The starting design was a 65-residue minibinder that laid two helices and their acidic connecting loop against an acyl-CoA hydrolase from Lactobacillaceae. All structures and outcomes described here came from computation, and none was measured in an experiment.

Target sequence: MSNQSQPQIVTCRQTLSVTNHRVLASDLNHHDTVYGGRLLEMLDGTASISASRAARVDTVTASLDQLNFIAPYQLEDSFCIETYVSGIGGRSLEVFAKIIGEHLDSGERYLGLTAFLTFVIPEKGIQLPTLQPITAEEKMVCAGFSDRKAQRIANLQRQKEFQAGLSLKHPWDLN

Starting design: NDEEFRRSFRKLLNQVRNLLDDDDDDDDRDLIEVAIERLKRRFARRFGISPSTVSAMLRRALAQQ

Backbone model:
């Protein structure tokens, strides 16, 4: 029997997930910056933990939105992926992600990437908690959720029509 | 292994049924469609079969009852 009576409240910090990574030569492309695909793999993994901490059940990644590559990460750097829940829908959770780079020799920190991920809950009867942002950053991020959700829904609908027009033929057969 | 496949498919079927069973017409409908497709592809990858085969299995199972 749960100790919590109702309602359930979760802070953004209680959902915080962190992955620290030192840049290795194997992470780099031919421009000596970290491959975007490497960042996206680690981003999804870290963000899924934030989603699970709020939902406490299995979740499925459904969307990656507003991915912004702001600055590259380099061999002499580390980067820290920080994620926390930034919005809660009826059967979905939005997670905000930022990746902070650090020049290891100087300790200087910089913002290199931001994104939002949305997770859907396949299990029935799950009552999601009420989200409570605390810090100024969290309040700013969470305040934008309704607009981001509306944009996400509109984009998904536009993408259905766009995708229906894409060719599935082998690229070497016809134009 | 045959038992694992059946148990895993039963789980997938329940997840899909739960995602399709909504009365609230909330804003998550398009996201739910994406989630169903990702669940099908995850199952297909785990068991080495095509997503279209998984879809056919789901369609058959959902038509019963």

The binder's first helix ran along the target loop carrying Pro122 and Lys124, while binder Asp28, in the connecting loop, hydrogen-bonded to target Arg91 and Ser92. From the second helix, binder Leu31, Val34, Ala35 and Leu39 covered a largely nonpolar surface that included target Val60, Ala62, Val120 and Leu156. Salt bridges to target Asp58, Lys124 and Lys160 lined the edges. This design was the first baseline, meaning the best design so far, on which each step was built and against which it was judged.

## Step 1: Position 31

With alanine in place of Leu31, predicted affinity fell. The leucine had rested against target Thr118, Arg152 and Leu156, spanning a strand and a helix. The variant could not be placed reliably, but alanine's lone methyl group probably left that space underfilled. Leucine stayed.

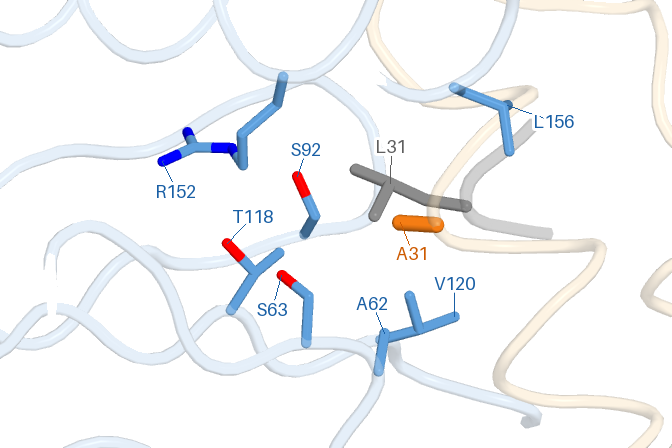
Alanine (orange) in place of binder Leu31 (gray), with target residues in blue, including Thr118, Arg152 and Leu156. Each close-up shows one of several predicted models, with close polar atoms joined by dashes; a bond that most other predictions lack is treated as absent in the text.

## Step 2: Positions 27 and 38

Arginine in place of Asp27 and glutamine in place of Arg38 left predicted affinity about the same. Asp27 had leaned on target Ile153, while Arg38 had lain against target Val60 and Thr61 and hydrogen-bonded to the latter's backbone. Both replacements only grazed those partners, suggesting that the original contacts contributed little. Neither change was kept.

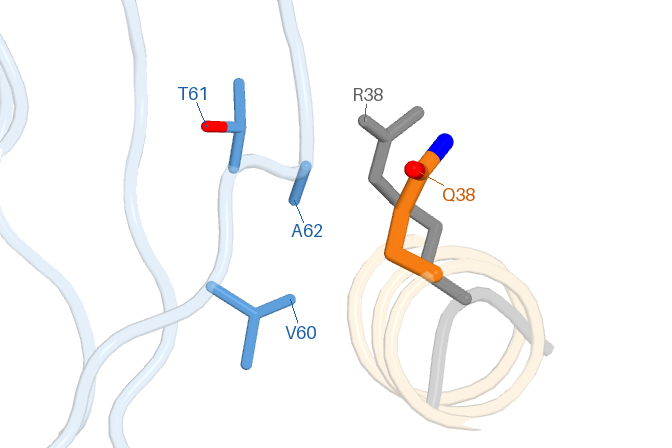
Glutamine in place of binder Arg38, beside target Val60, Thr61 and Ala62.

## Step 3: Position 30

Predicted affinity held steady with glutamine in place of Asp30. Glutamine still touched target Leu156 and Gln157, but gave up the hydrogen bond to Gln157 and the salt bridge to target Lys160. Polar contacts compete with water, which may be why these were dispensable. The baseline stood.

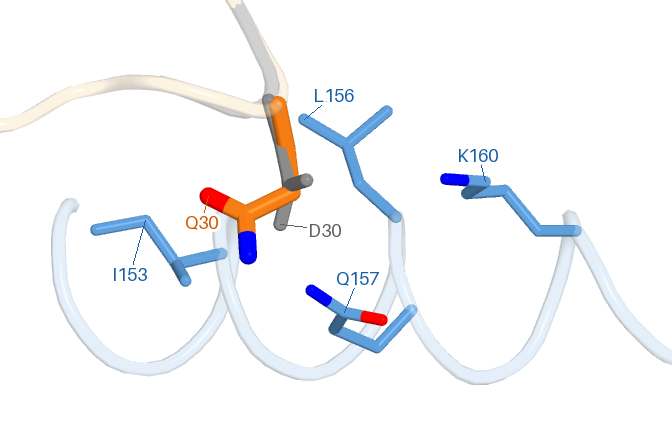
Glutamine in place of binder Asp30, near target Leu156, Gln157 and Lys160.

## Step 4: Positions 30 and 31

Tyrosine in place of Asp30, together with glutamine in place of Leu31, gave lower predicted affinity. No dependable pose emerged, and the pair was dropped. A polar amide would plausibly be uncomfortable where leucine had met target Leu156, although the bulky tyrosine could also have contributed.

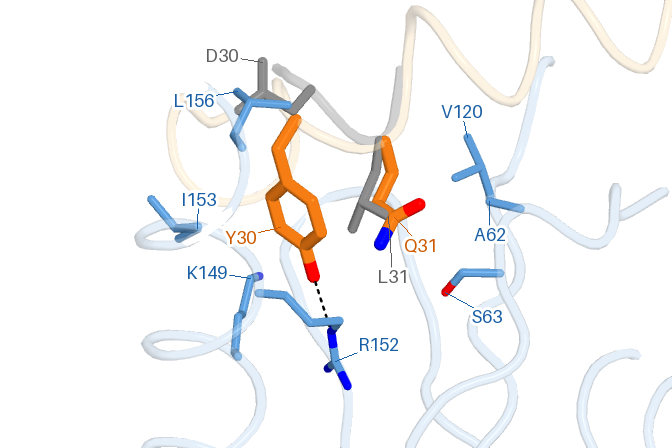
Tyrosine and glutamine in place of binder Asp30 and Leu31, near target Arg152, Ile153 and Leu156.

## Step 5: Positions 21, 31 and 33

This step put glycine in place of Asp21 and valine in place of both Leu31 and Glu33, and predicted affinity fell. The changes removed the acids that had paired with target Lys124 and Lys160, shortened the side chain at position 31, and introduced residues less suited to helices. With the pose uncertain, these possible causes could not be separated. All three changes were discarded.

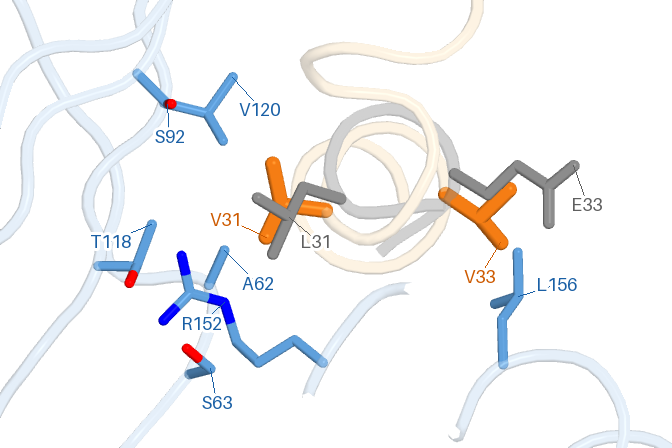
Valines in place of binder Leu31 and Glu33, with target Thr118, Arg152 and Leu156.

## Step 6: Positions 18 and 28

With tryptophan in place of Asn18 and glutamate in place of Asp28, predicted affinity rose. Tryptophan spread beyond asparagine's packing partner, target Lys124, onto Arg91, Pro122 and Glu123. Glutamate preserved the hydrogen bonds to the target's Arg91 backbone and Ser92, and added one to the Gly90 backbone and a salt bridge with Lys149.

Its extra methylene group apparently let the carboxylate reach both the loop's backbone and a positive charge. This step alone could not divide the credit, and both changes entered the baseline.

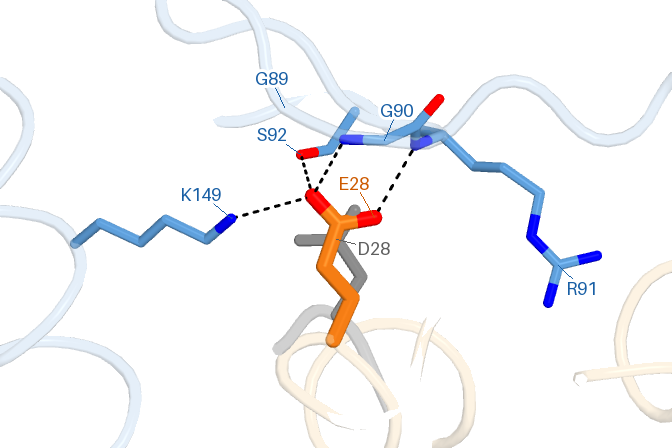
Glutamate in place of binder Asp28, among target Gly90, Arg91, Ser92 and Lys149.

## Step 7: Position 31

Methionine in place of Leu31 lowered predicted affinity. It retained leucine's partners and also reached target Ala62, while binder Glu28 lost touch with target Gly89. The contacts did not readily explain the decline, though a flexible methionine may cost more to hold still than a branched leucine. Leu31 was retained.

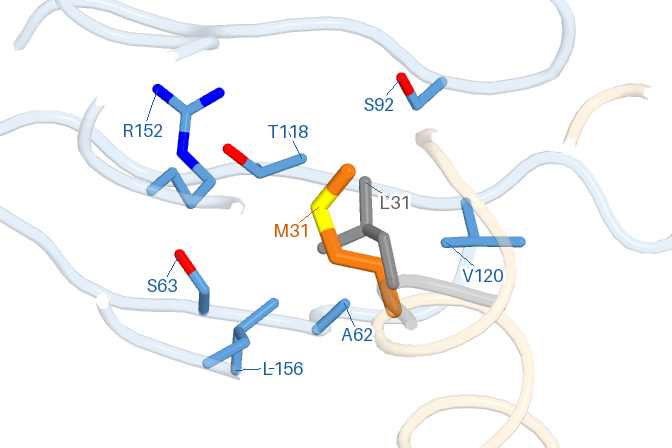
Methionine in place of binder Leu31, among target Ala62, Thr118, Arg152 and Leu156.

## Step 8: Position 18

Asparagine in place of Trp18 made no appreciable difference to predicted affinity. Packing at this position shrank back to target Lys124, while binder Asp21 paired with that lysine and binder Asp25 hydrogen-bonded to target Gly90. Because this variant differed from the start only by Glu28, it pointed to glutamate as the source of the gain in step 6. The baseline kept Trp18.

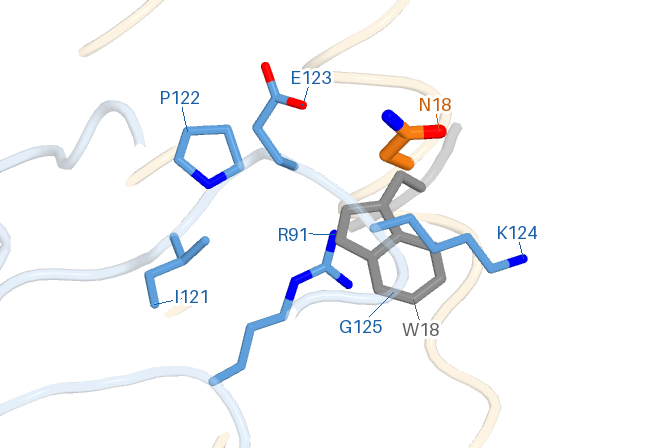
Asparagine in place of binder Trp18, beside target Arg91, Pro122, Glu123 and Lys124.

## Step 9: Positions 15, 18 and 28

Phenylalanine in place of Gln15, lysine in place of Trp18 and aspartate in place of Glu28 made predicted affinity fall sharply. The binder had no trustworthy placement, so its new contacts were unknown. Shortening Glu28 probably sacrificed its reach to target Lys149, and the new lysine may have been repelled by target Arg91 and Lys124. Phenylalanine also lacked the amide with which Gln15 could bond to target Glu123. None was adopted.

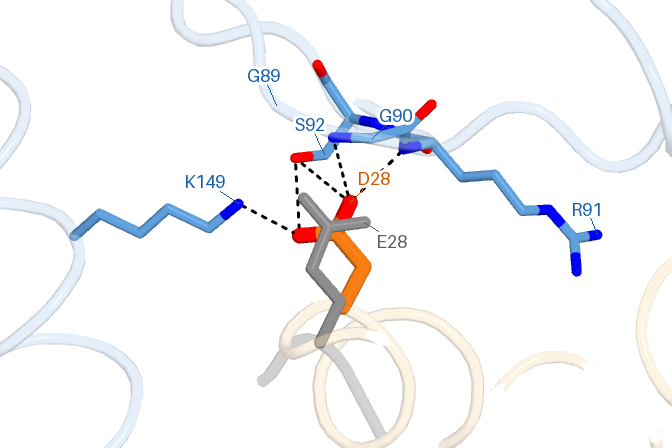
Aspartate in place of binder Glu28, near target Gly90, Arg91, Ser92 and Lys149.

## Step 10: Positions 14, 15 and 30

Arginine in place of Asn14, tyrosine in place of Gln15 and proline in place of Asp30 gave higher predicted affinity. Position 14 had no lasting contact before or after, and tyrosine lay against target Pro122 and Glu123. Proline gave up the salt bridge to target Lys160 but extended the packing from Leu156 to Ile153 and Gln157. Elsewhere, binder Lys11 paired with target Asp58, and binder Trp18 lost target Arg91 and Pro122.

Proline is often well tolerated near the start of a helix, so it may have supplied a rigid nonpolar surface at little cost. No single change was isolated, and all three were carried forward.

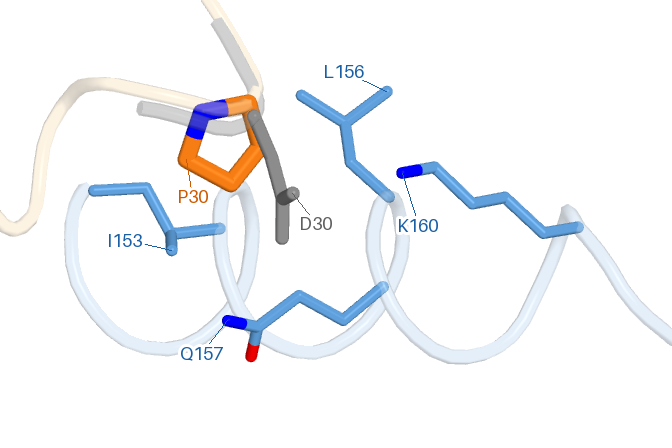
Proline in place of binder Asp30, beside target Ile153, Leu156, Gln157 and Lys160.

## Step 11: Positions 18 and 28

With asparagine in place of Trp18 and tyrosine in place of Glu28, predicted affinity was lower. Asparagine found the backbone of target Pro122. Tyrosine touched target Ser92, Thr118 and Lys149 and hydrogen-bonded to Arg152, but lost glutamate's salt bridge and its bonds to target Gly90, Arg91 and Ser92. A neutral ring seemed a poor substitute for a carboxylate among these hydrogen-bond donors. The baseline was unchanged.

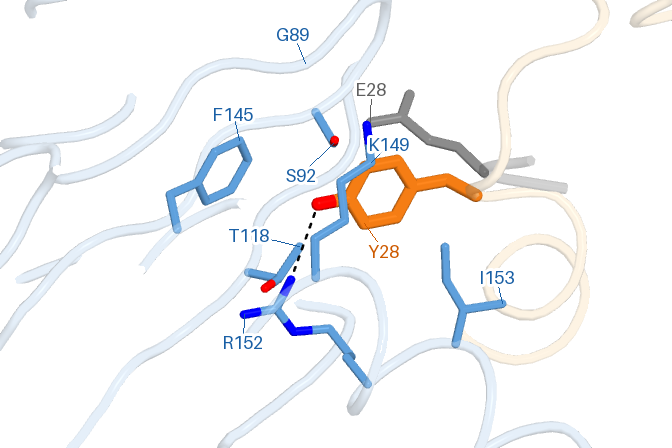
Tyrosine in place of binder Glu28, among target Ser92, Thr118, Lys149 and Arg152.

## Step 12: Position 18

Asparagine in place of Trp18 was then tried alone, and predicted affinity rose. Tryptophan had by now been touching only target Glu123 and Lys124. Asn18 kept the lysine contact and hydrogen-bonded to target Arg91 and Pro122, while binder Leu19 settled against both.

The same change had been neutral in step 8, so the smaller residue may have suited its new neighbours, such as binder Tyr15. Asn18 joined the baseline, and the result implicated Tyr28 in the previous step's loss.

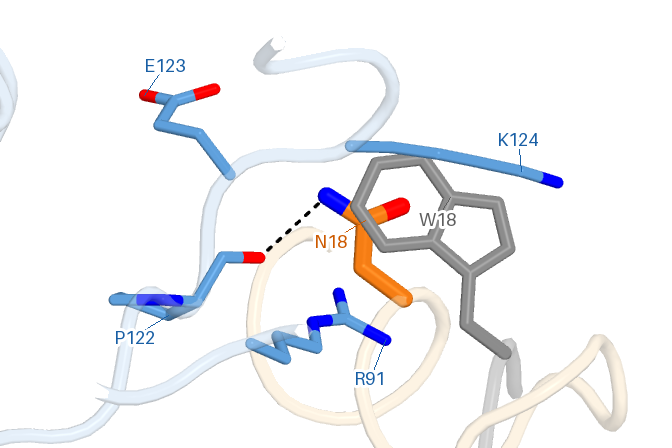
Asparagine in place of binder Trp18, near target Arg91, Pro122 and Lys124.

## Step 13: Positions 15 and 39

Leucine in place of Tyr15 and phenylalanine in place of Leu39 lowered predicted affinity. Leu15 touched target Val60 and Pro122 but could not reproduce tyrosine's hydrogen bonds to target Asp58 and Glu123. Phe39 simply met Val60, as leucine had, and binder Arg14 lost a salt bridge it had formed with Glu123. The missing polar contacts offered one explanation, though Phe39 could not be cleared. Both changes were set aside.

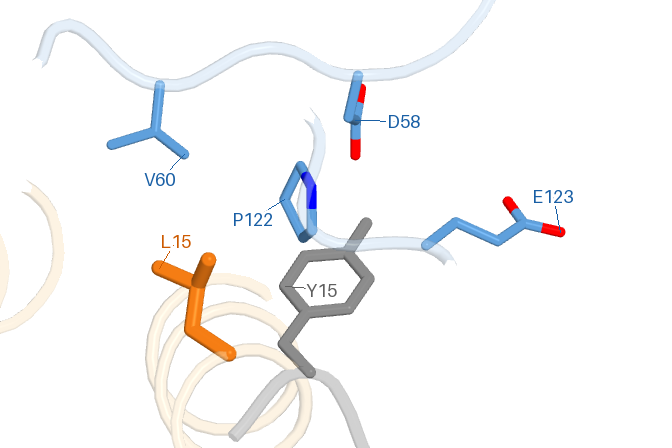
Leucine in place of binder Tyr15, among target Asp58, Val60, Pro122 and Glu123.

## Step 14: Position 26

Predicted affinity was essentially unchanged with glutamine in place of Asp26. Neither residue made a persistent contact with the target, so the charge at this loop position appeared unimportant. Aspartate remained.

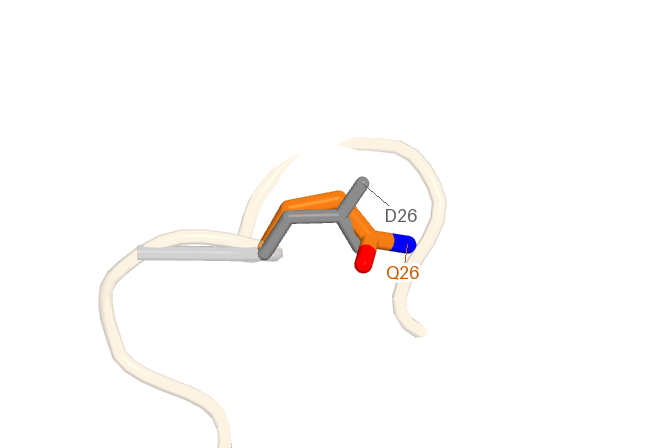
Glutamine in place of binder Asp26, with no target residue close enough to show.

## Step 15: Position 38

Glutamate in place of Arg38 left predicted affinity about level. Arginine's packing and hydrogen bond with target Thr61 gave way to contact with target Val60. Tolerating even a charge reversal suggested, as in step 2, that this position was undemanding. The change was not kept.

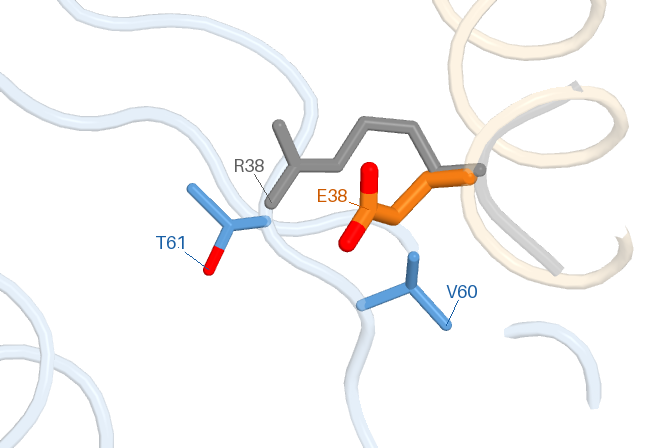
Glutamate in place of binder Arg38, beside target Val60 and Thr61.

## Step 16: Position 34

With methionine in place of Val34, predicted affinity fell. The longer side chain kept target Ala62 and added Leu156, but on the binder's other helix Tyr15 lost its packing against target Asp58, and Asn18 its hydrogen bonds to target Arg91 and Pro122. Extra bulk may have nudged the whole binder out of position. Valine stayed.

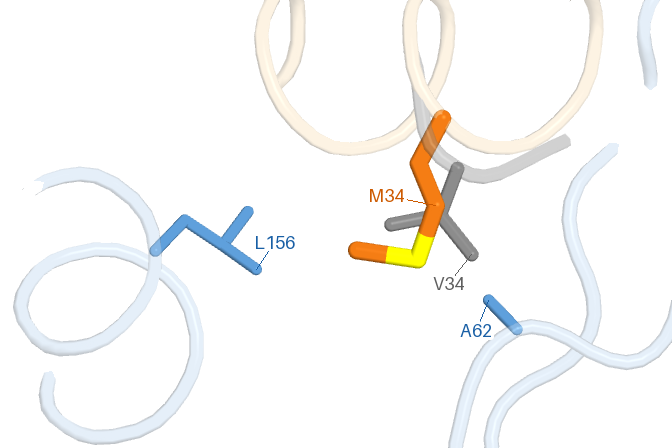
Methionine in place of binder Val34, near target Ala62 and Leu156.

## Step 17: Position 25

Asparagine in place of Asp25 produced higher predicted affinity and was carried forward. Aspartate had formed a salt bridge with target Arg91, whereas asparagine rested on target Gly90, and binder Glu28 shifted its packing from Gly90 to Gly89. These contacts did not clearly account for the gain. Removing a charge may have eased repulsion within the binder's very acidic loop, although doing so at position 26 had not helped.

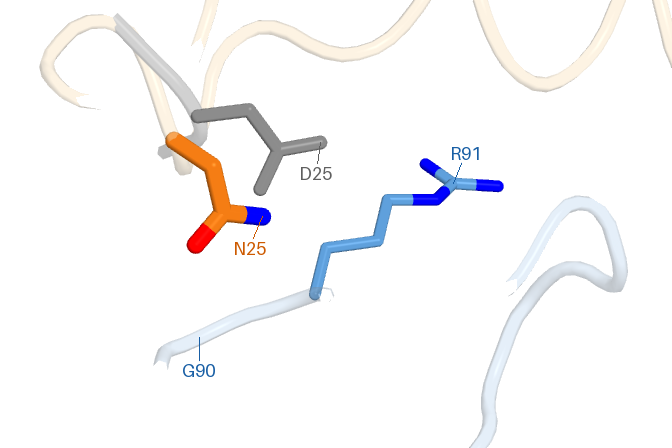
Asparagine in place of binder Asp25, beside target Gly90 and Arg91.

## Step 18: Position 1

Serine in place of Asn1 had no evident effect on predicted affinity. This end of the binder made no stable contact with the target in either form, and the baseline kept asparagine.

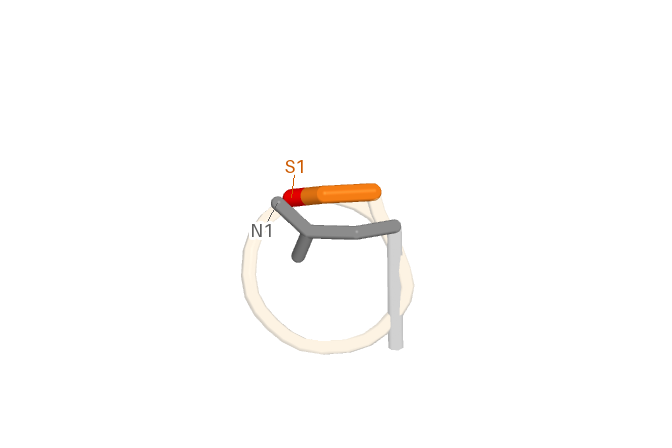
Serine in place of binder Asn1, with no target residue near enough to show.

## The resulting design and its lessons

The best design came from step 17, with far higher predicted affinity than the start. It carried Arg14, Tyr15, Asn25, Glu28 and Pro30, while position 18 had returned to asparagine.

Final design: NDEEFRRSFRKLLRYVRNLLDDDDNDDERPLIEVAIERLKRRFARRFGISPSTVSAMLRRALAQQ

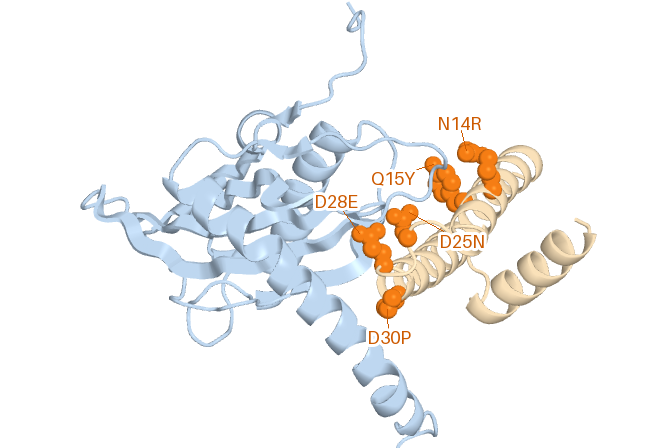
The final complex, with the target pale blue, the binder pale orange and side chains that differ from the start as orange spheres.

The predictions favored a binder with a closely fitted nonpolar centre and a well-placed acid beside it. At binder position 31, leucine suited the space by target Thr118, Arg152 and Leu156, and every variant with a smaller, polar or more flexible residue there fared worse. Position 34 preferred compact valine to methionine over target Ala62. Position 28 called for glutamate, long enough to join the target's Gly90, Arg91 and Ser92 to Lys149, in preference to aspartate or tyrosine.

Around that centre, the predictions favored Asn18 against the target's Pro122 loop once Arg14, Tyr15 and Pro30 were present, although those three were supported only as a group. Neutral asparagine was preferred to aspartate at binder position 25, while positions 1, 26 and 38 tolerated the changes tried. The main things to avoid were disturbing Leu31, shortening or removing the acid at position 28, and adding bulk at positions 18 or 34 merely to touch more of the target.